Edits to a minibinder against a CarD family transcriptional regulator

The target is a CarD family transcriptional regulator from Hyphomicrobiales.

Target sequence: MSGTPGGAAPAARPGATPKPRPSSQKLGFKLSEHIVYPAHGVGQIVGIEVQEVAGFSLELFVVSFVKDKMILKVPTSKVASVGMRKLSESDTVEKALTTLSGRARIKRTMWSRRAQEYEAKINSGDLVTIAEVVRDLYRSDTQPEQSYSERQLYEAALDRMSREISVVRKLIDSESLKVIESYLAKGPRRGAKSEPDAGDAAGDEGDVERAA

Starting binder: MSKEEKLALEAIKEILKEIKKKGEIDEIILAEPLDGKEKPIFIPSKDGNTAGVVFPFKDGRGQGVAVLSKTLSKEEMKKIMKKYYKKFLEERKQ

This is the structural model for those sequences.
């Protein structure tokens, strides 16, 4: 979410009076640029085209999502409203990685509610928020096995984070995963409470206080 | 342009016409699956309803559309999309 929505306000009224057609390539996105589309992850702008669809004259960013094996064509006037953003800066990548090294912050609410919250965070497209999910669901070799649904969310968050880091740092995916794993390993010992399987109640108070 | 591409684009055109006749179209996302698999086309959460359809091609590619409407229900849009999907499949047979 960049600070100033430059062209978005004039385009807020579809079908409005004829407005000059600014270079939508200059709305902060350009050809070849990698971007993040919430819920689809990292894509690359491979074209800008105009299509006539059912009387609509649409100027479209053509965005390739290689991992999903899909091309999306996103109206240039709607990039802000769909939450499309540029890749994270190096500072934000480091913040996300450092977040992995922090204490897990696991709420004591029902799994179904926590799963909904995790899914929303993964689909937010925000790298630091996604890193929090990776941190909170991560299980070291010494910890109890994740449930199937926890593992699926963990892998989704991990994939989203590693893909963006790969592009930002010019790494292949396996290298990005190693970087992520190294930061997770730097974090506080996990399951290192006095008796890891002794009781459910101990997790609540210990987990919450570690974040500060 | 292949016959399937022409049929799919015509179907999308008719879908959008019918949706606009019955309500508002607030967002359109076009998509081209590259492996012919049915995949969701996400329009991020907003006040409104979304629906989408993908027209698969025999070569493993496809053409699709997703629509966000603040005035038309998902079910109404899906009904329209299903009508033209069936028509596409019938016209694709030769």
């Amino acid at each position: 979410m960049s600070g100033t929505p430059g062209g978005a306000a004039p385009a807020a009224r579809p079908g409005a009076t004829p407005k000059p057609r600014p270079s939508s390539q200059k709305l902060g996105f350009k050809l070849s640029e990698h971007i993040v589309y919430p819920a689809h992850g990292v894509g690359q702008i491979v074209g800008i085209e105009v299509q006539e669809v059912a009387g609509f004259s649409l100027e479209l960013f053509v965005v390739s999502f290689v991992k999903d094996k899909m091309i999306l064509k996103v109206p240039t006037s709607k990039v802000a409203s769909v939450g499309m953003r540029k890749l994270s800066e190096s500072d934000t990548v480091e913040k996300a990685l450092t977040t992995l090294s922090g204490r897990a912050r696991i709420k004591r609410t029902m799994w179904s509610r926590r799963a909904q919250e995790y899914e929303a965070k993964i689909n937010s497209g925000d790298l630091v928020t996604i890193a929090e999910v990776v941190r909170d669901l991560y299980r070291s070799d010494t910890q109890p096995e994740q449930s199937y649904s926890e593992r699926q969310l963990y892998e989704a968050a991990l994939d989203r984070m590693s893909r963006e880091i790969s592009v930002v740092r010019k790494l292949i995916d396996s290298e990005s995963l190693k970087v992520i794993e190294s930061y997770l390993a730097k974090g506080p010992r996990r399951g290192a409470k006095s008796e890891p399987d002794a009781g459910d109640a101990a997790g609540d108070e210990g987990d919450v206080e570690r974040a500060a | 342009m292949s016959k399937e591409e022409k049929l799919a684009l015509e179907a999308i055109k008719e879908i959008l016409k019918e949706i606009k006749k019955k309500g508002e179209i607030d967002e359109i996302i076009l998509a081209e699956p590259l492996d012919g698999k049915e995949k969701p086309i996400f329009i991020p959460s907003k006040d409104g309803n979304t629906a989408g359809v993908v027209f698969p091609f025999k070569d493993g590619r496809g053409q699709g559309v997703a629509v966000l409407s603040k005035t038309l229900s998902k079910e109404e849009m899906k009904k329209i999309m299903k009508k033209y999907y069936k028509k596409f499949l019938e016209e694709r047979k030769q």

All structures and outcomes here are computed predictions, and none has been measured.

Trial 1 is I25L/E27A/E32D. The binder's loop residue Ile25 rests on target Phe56. On the binder's first strand, Glu27 lies against target Lys78, and Glu32 pairs its backbone with target Ile71 while packing and forming a salt bridge with target Lys73. Under these edits, predicted affinity goes down. Leu25 still meets Phe56, but Ala27 loses steady contact, and Asp32 keeps the backbone bond and salt bridge without the packing. Shorter side chains may cover the lysines less well, though no edit is isolated.

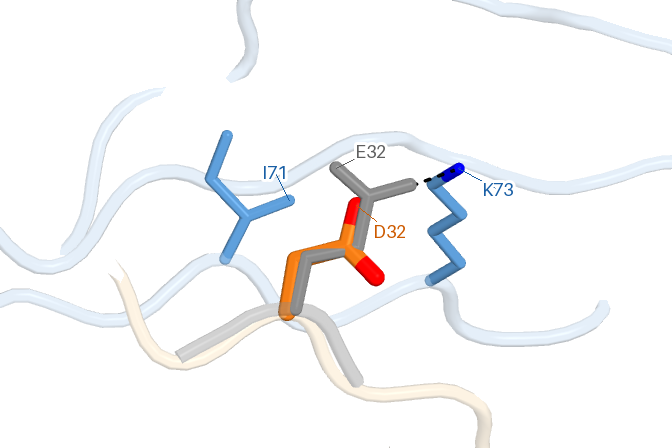
E32D beside target Ile71 and Lys73, with the old side chain gray, the new one orange and target residues blue. Only one of the repeated predictions is pictured each time, with dashes for its possible hydrogen bonds; a bond that most other predictions lack is treated as absent in the text.

Trial 2 is E32D/K39N/P44E. Besides shortening Glu32, it changes two binder loop residues. Lys39 hydrogen-bonds to the backbone of target Asp68 and Lys69 and leans on Met70, and Pro44 sits against target Val82. Introduced into the binder, the set severely compromises predicted affinity. No reliable binding pose emerges. Asp32 allowed one in trial 1, so suspicion falls on the short reach of Asn39 or the new charge near Val82.

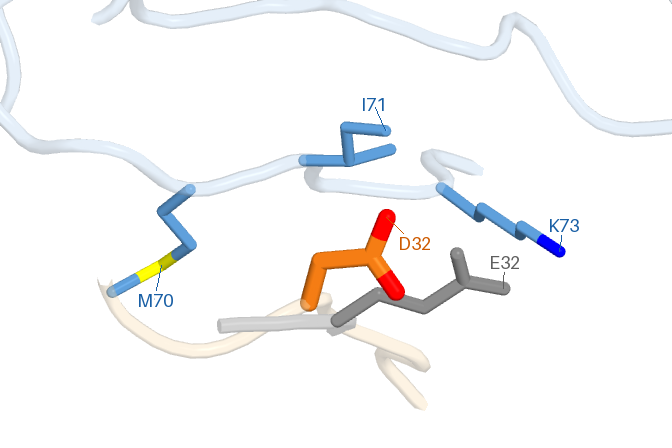
E32D with target Met70, Ile71 and Lys73, the variant overlaid on the earlier pose.

Trial 3 is E27V/P33A/F42H. Glu27 meets target Lys78, and Pro33, on the same strand, grazes target Lys69 and Met70. In the binder's loop, Phe42 bonds through its backbone to target Tyr37 and His40 and packs against Ala39 and His40. Relative to the best design so far, the modelled association weakens sharply. The binder's placement becomes uncertain. Removing the proline may loosen the end of the strand, but the three effects cannot be separated.

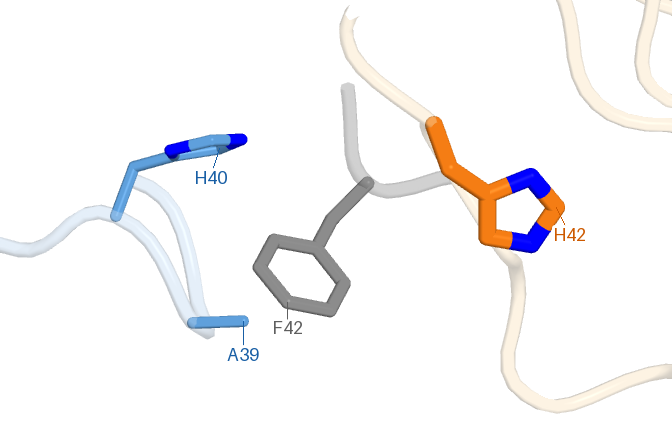
F42H with target Ala39 and His40, the variant overlaid on the earlier pose.

Trial 4 is K20V/I41H/K46T. Lys20, in the binder's first helix, lies on target Phe56. In the loop, Ile41 brushes target His40 and Leu72, and Lys46 has no lasting contact. The predicted verdict is strongly detrimental. Val20 still reaches Phe56, while His41 and Thr46 make no steady contact. Binder Lys39 loses target Asp68 and Met70, and binder Ala31 also leaves Met70. New contacts form from binder Lys17, Asp35 and Pro40 to target Ala54, Lys69 and Met70, respectively. The more polar His41 may be disturbing the loop.

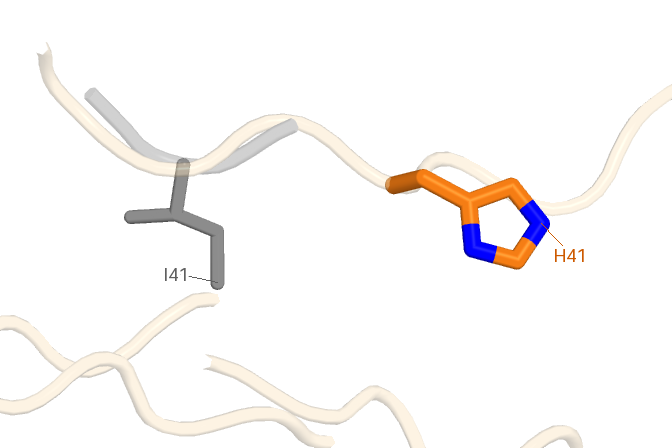
I41H, the old binder overlaid on the new pose, with no target residue close enough to draw.

Trial 5 is L30K. Leu30, in the binder's first strand, pairs backbone to backbone with target Lys73 and packs against it. When L30K is applied, binding is expected to weaken greatly. The model finds no dependable pose. Lysine could make the same backbone bond, so the likely cause is trading a hydrophobic side chain for a charged one at the strand pairing.

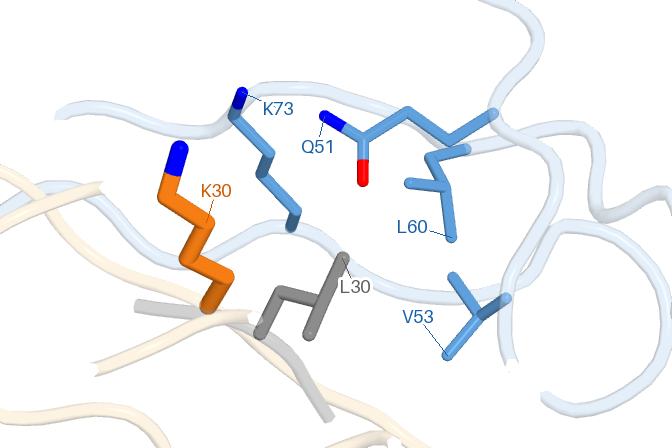
L30K with target Gln51, Val53, Leu60 and Lys73.

Trial 6 is K17A/I25M/E32M. Lys17, in the first helix, skims target Ala54, Ile25 rests on target Phe56, and Glu32 holds target Ile71 and Lys73. After these edits, the binder is predicted to hold on far more loosely than the best design so far. Its position is unresolved. Methionine cannot form the salt bridge to Lys73, a plausible cost, although the other edits may contribute.

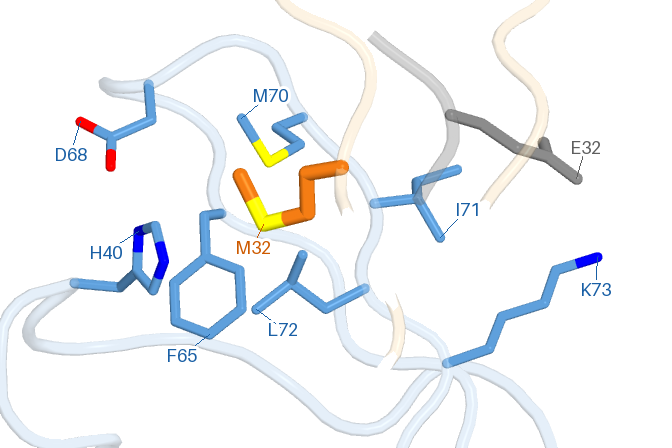
E32M near target Met70, Ile71, Leu72 and Lys73, the variant overlaid on the earlier pose.

Trial 7 is E91K. Glu91 sits in the binder's second helix without steady target contact. Under E91K, predicted affinity goes up. Lys91 makes no steady contact either, so the contacts do not explain the gain. An effect on overall charge or on the helix is possible. E91K is carried forward in the best design so far.

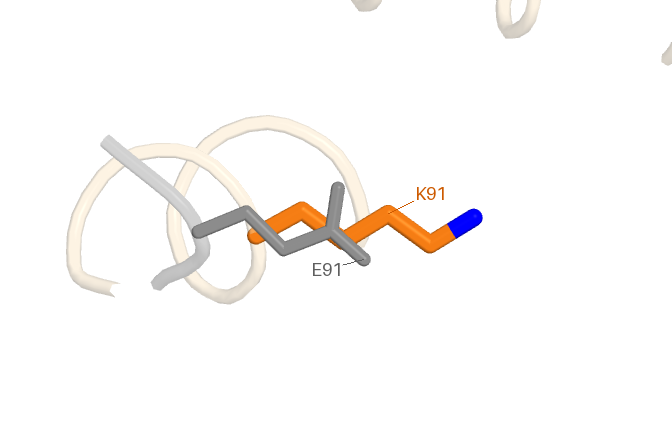
E91K, with no target residue close enough to draw.

Trial 8 is E32K/L34K/F42E. Glu32 forms the salt bridge to target Lys73, and Phe42 lies against target Ala39 and His40. Leu34, just past the binder's strand, pairs its backbone with target Lys69 and packs on Lys69 and Ile71. Introduced together, the edits badly compromise computed affinity. No trustworthy pose remains. Two new lysines beside target Lys69 and Lys73 suggest repulsion, and Glu42 may add to the loss.

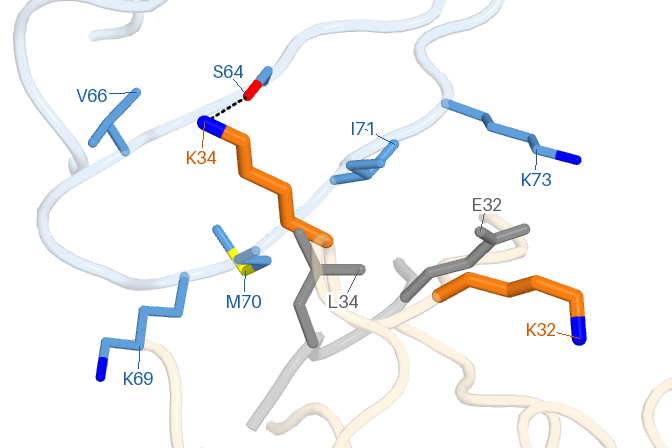
L34K and E32K near target Lys69, Met70, Ile71 and Lys73.

Trial 9 is F42Q. Phe42 makes backbone bonds to target Tyr37 and His40 and packs against Ala39 and His40. Relative to the best design so far, the predicted association is essentially unaltered. Gln42 retains all these contacts, though binder Lys39 loses its bond to the target Lys69 backbone. The aromatic ring appears dispensable, perhaps because the backbone does much of the work. The edit is not kept.

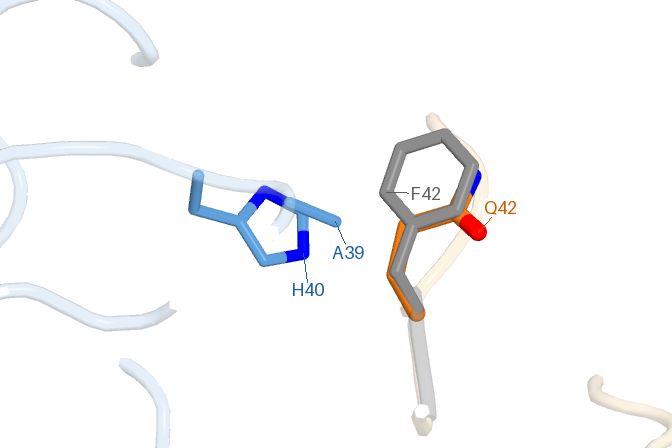
F42Q with target Ala39 and His40.

Trial 10 is I12W/L34Y/K39Y. Ile12, in the first helix, lightly touches target Val53. Leu34 covers target Lys69 and Ile71, and Lys39 bonds to the target backbone at Asp68 and Lys69. The computed verdict is heavily detrimental. The binder cannot be placed with confidence. Three bulky rings may crowd the fold or the interface, and Tyr39 gives up a positive group suited to backbone carbonyls.

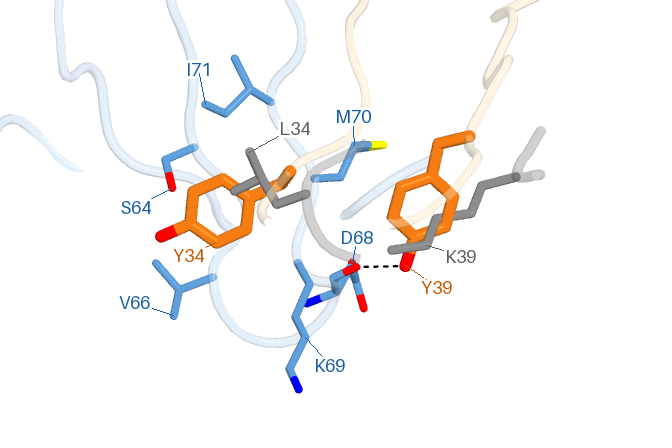
L34Y and K39Y near target Asp68, Lys69, Met70 and Ile71.

Trial 11 is K20R/L34F/I43L. Lys20 now only grazes target Phe56, Leu34 lies on target Lys69 and Ile71, and the loop residue Ile43 brushes target Tyr37 and Val82. When these edits are applied, binding is expected to weaken. Arg20 packs on Phe56, Phe34 adds target Met70, and Leu43 stays marginal, while binder Lys39 loses its bond to target Lys69. That bond also disappeared in trial 9 at no clear cost, so the contacts leave the decline unexplained.

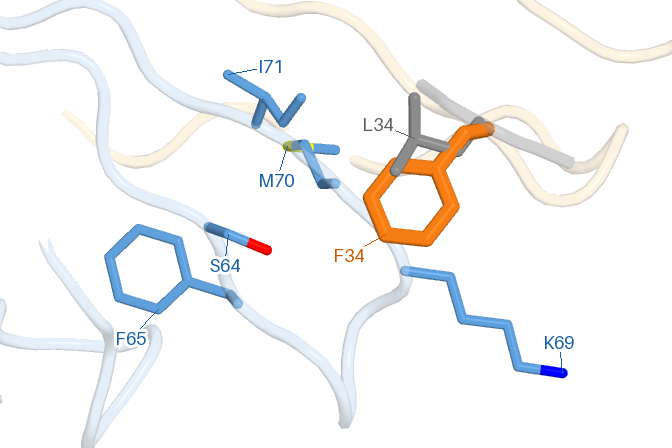
L34F near target Lys69, Met70 and Ile71.

Trial 12 is K39R. Lys39 bonds to the backbone of target Asp68 and Lys69 and rests on Met70. After K39R, the binder is predicted to hold on about as tightly as the best design so far. Arg39 keeps Asp68 and Met70 but drops the Lys69 bond, and binder Leu34 gains contact with target Met70. Either long, positive side chain seems to serve. The edit is not adopted in this trial.

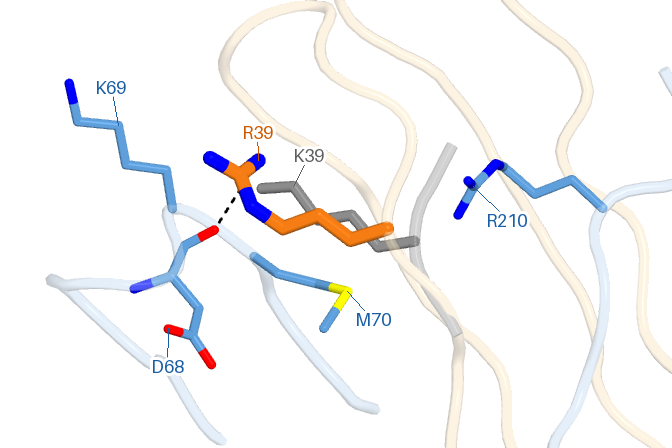
K39R near target Asp68, Lys69 and Met70.

Trial 13 is L30E. In the best design so far, Leu30 holds target Lys73 through its backbone. Under L30E, predicted affinity goes down steeply. No convincing pose is found, although glutamate could in principle attract Lys73. Both charges have now been costly as single edits, which suggests that this position needs a hydrophobic side chain to support the strand pairing.

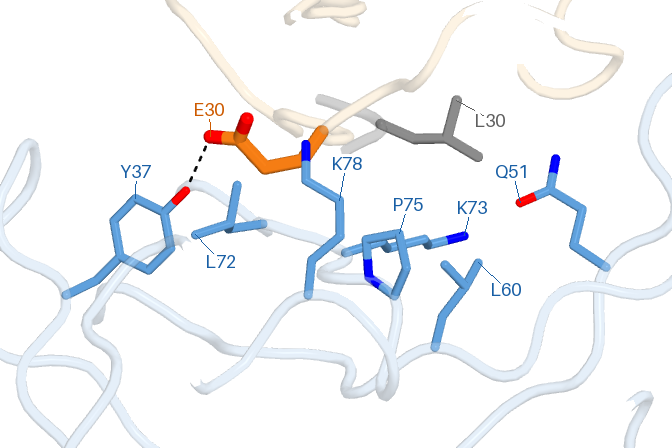
L30E near target Leu60, Leu72, Lys73 and Pro75.

Trial 14 is E27G. Glu27 now hydrogen-bonds to target Ser81. Introduced into the binder, E27G leaves predicted affinity about the same. Gly27 loses that bond and only skims target Lys78. The side chain seems to contribute little, which makes Ala27 a less likely cause of the loss in trial 1. The edit is not kept.

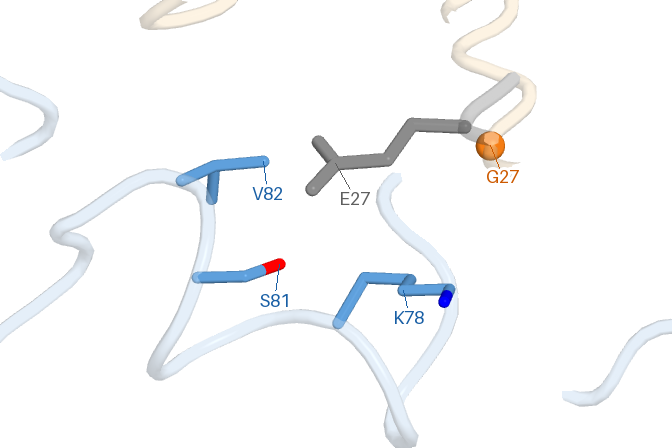
E27G with target Lys78, Ser81 and Val82.

Trial 15 is E27Q/E32D/D35N. Glu27 bonds to target Ser81, Glu32 engages target Ile71 and Lys73, and the loop residue Asp35 lies against target Lys69. Relative to the best design so far, the modelled association weakens drastically. The pose is uncertain. These modest substitutions remove two negative charges and shorten a third acidic side chain along a lysine-rich surface, so their costs may add up.

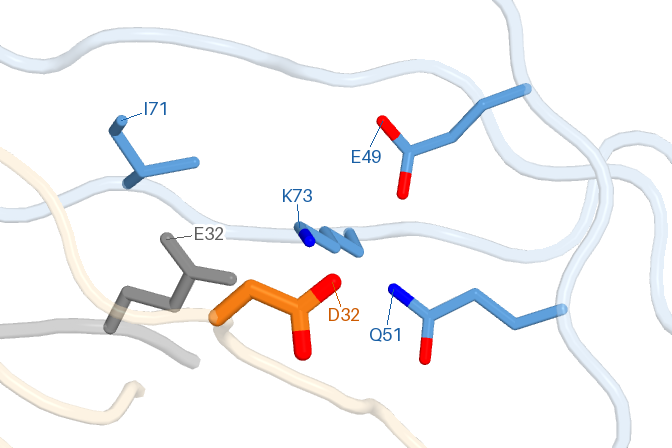
E32D near target Ile71 and Lys73, the variant overlaid on the earlier pose.

Trial 16 is I28V/A31R/D35G. On the binder's strand, Ile28 brushes target Pro75, and Ala31 lightly touches target Met70, Ile71 and Leu72. Asp35 rests on target Lys69. The predicted verdict is very detrimental. The model settles on no reliable complex. Arginine may be too large and charged for the hydrophobic surroundings of Ala31, and Gly35 may slacken the loop, but neither is tested alone.

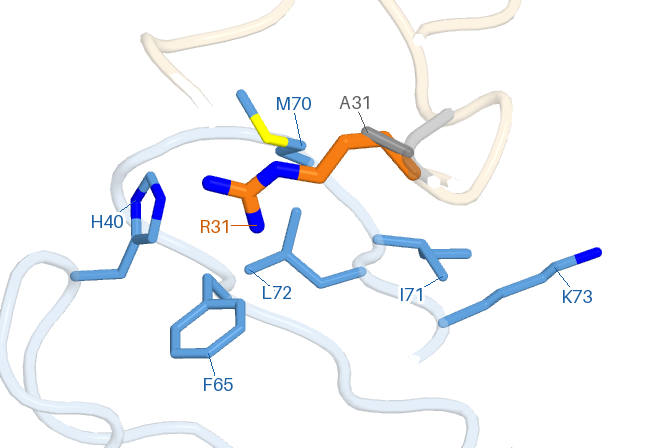
A31R near target Met70, Ile71 and Leu72, the variant overlaid on the earlier pose.

Trial 17 is I12S/D26E/K39Q. Ile12 grazes target Val53, the strand residue Asp26 bonds through its backbone to target Lys78, and Lys39 reaches target Asp68, Lys69 and Met70. When these edits are applied, binding is expected to weaken markedly. No credible pose results. Ser12 may undermine the helix's packing, and Gln39 lacks the positive charge. Every uncharged replacement at 39 has accompanied a large loss, though always with other edits.

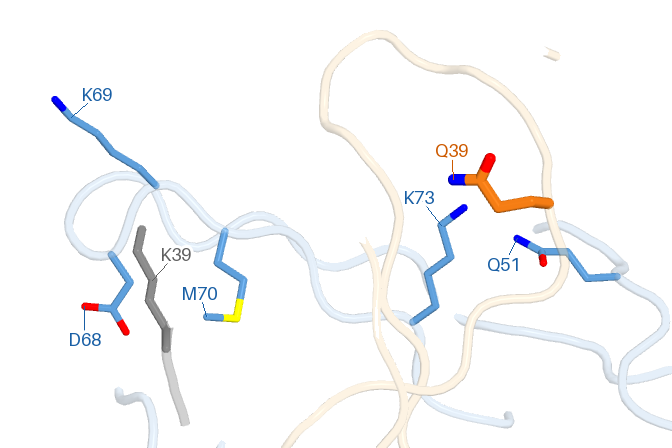
K39Q near target Asp68, Lys69 and Met70, the variant overlaid on the earlier pose.

Trial 18 is E24I/E27N/K39R. The loop residue Glu24 has no steady contact, Glu27 bonds to target Ser81, and Lys39 holds target Asp68, Lys69 and Met70. After these edits, the binder is predicted to hold on more tightly than the best design so far. Ile24 has no steady contact either, Asn27 lies against target Lys78, and Arg39 bonds to the Asp68 backbone while packing on Asp68 and Met70. K39R alone made little difference, so the gain probably involves the other edits or the combination. All three are carried forward.

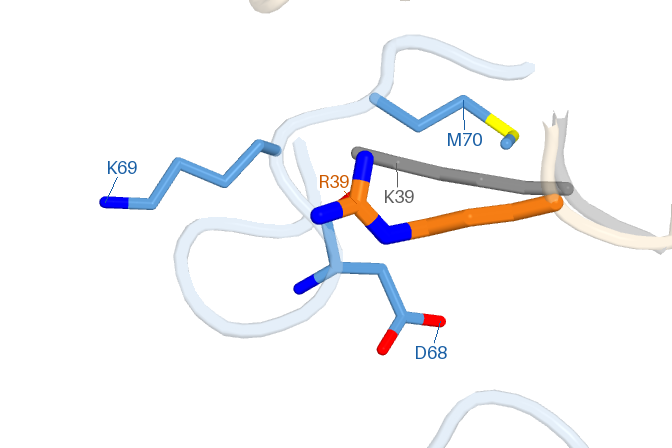
K39R with target Asp68, Lys69 and Met70.

The best design overall carries E24I/E27N/K39R/E91K. It is predicted to bind far better than the starting binder, with a confidently modelled interface.

Final binder: MSKEEKLALEAIKEILKEIKKKGIIDNIILAEPLDGKERPIFIPSKDGNTAGVVFPFKDGRGQGVAVLSKTLSKEEMKKIMKKYYKKFLEKRKQ

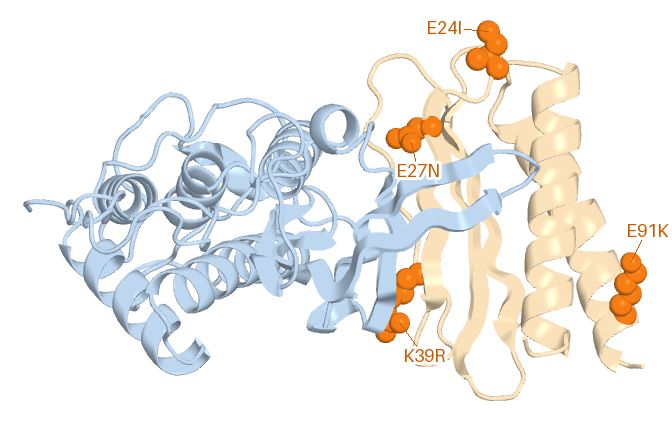
The whole final complex, with the target pale blue, the binder pale orange and side chains that differ from the start as orange spheres.

Against this target, the predictions favor a binder that pairs Leu30, Glu32 and Leu34 with the backbone of target Lys73, Ile71 and Lys69, and lays Ile29 against target Leu72 and Val74. The clearest preference is leucine over a charged residue at binder position 30. Combined edits suggest keeping a small residue at 31, glutamate at 32 for the salt bridge, leucine at 34 and aspartate at 35. Position 39 accepts lysine or arginine, reaching the target's Asp68 backbone and Met70.

Around this core, the favored design sets Lys13, Leu16 and Lys20 against target Val53, Ala54 and Phe56, and Pro44 against target Val82. Binder position 42 bonds through its backbone to target Tyr37 and His40 and can be phenylalanine or glutamine. Position 27 is forgiving, while Lys91 helps without steady contact. The predictions argue against charge at 30 and, less firmly, against positive or bulky residues at 31, 32 and 34, an uncharged residue at 39, and stripping acidic groups from beside target Lys69 and Lys73.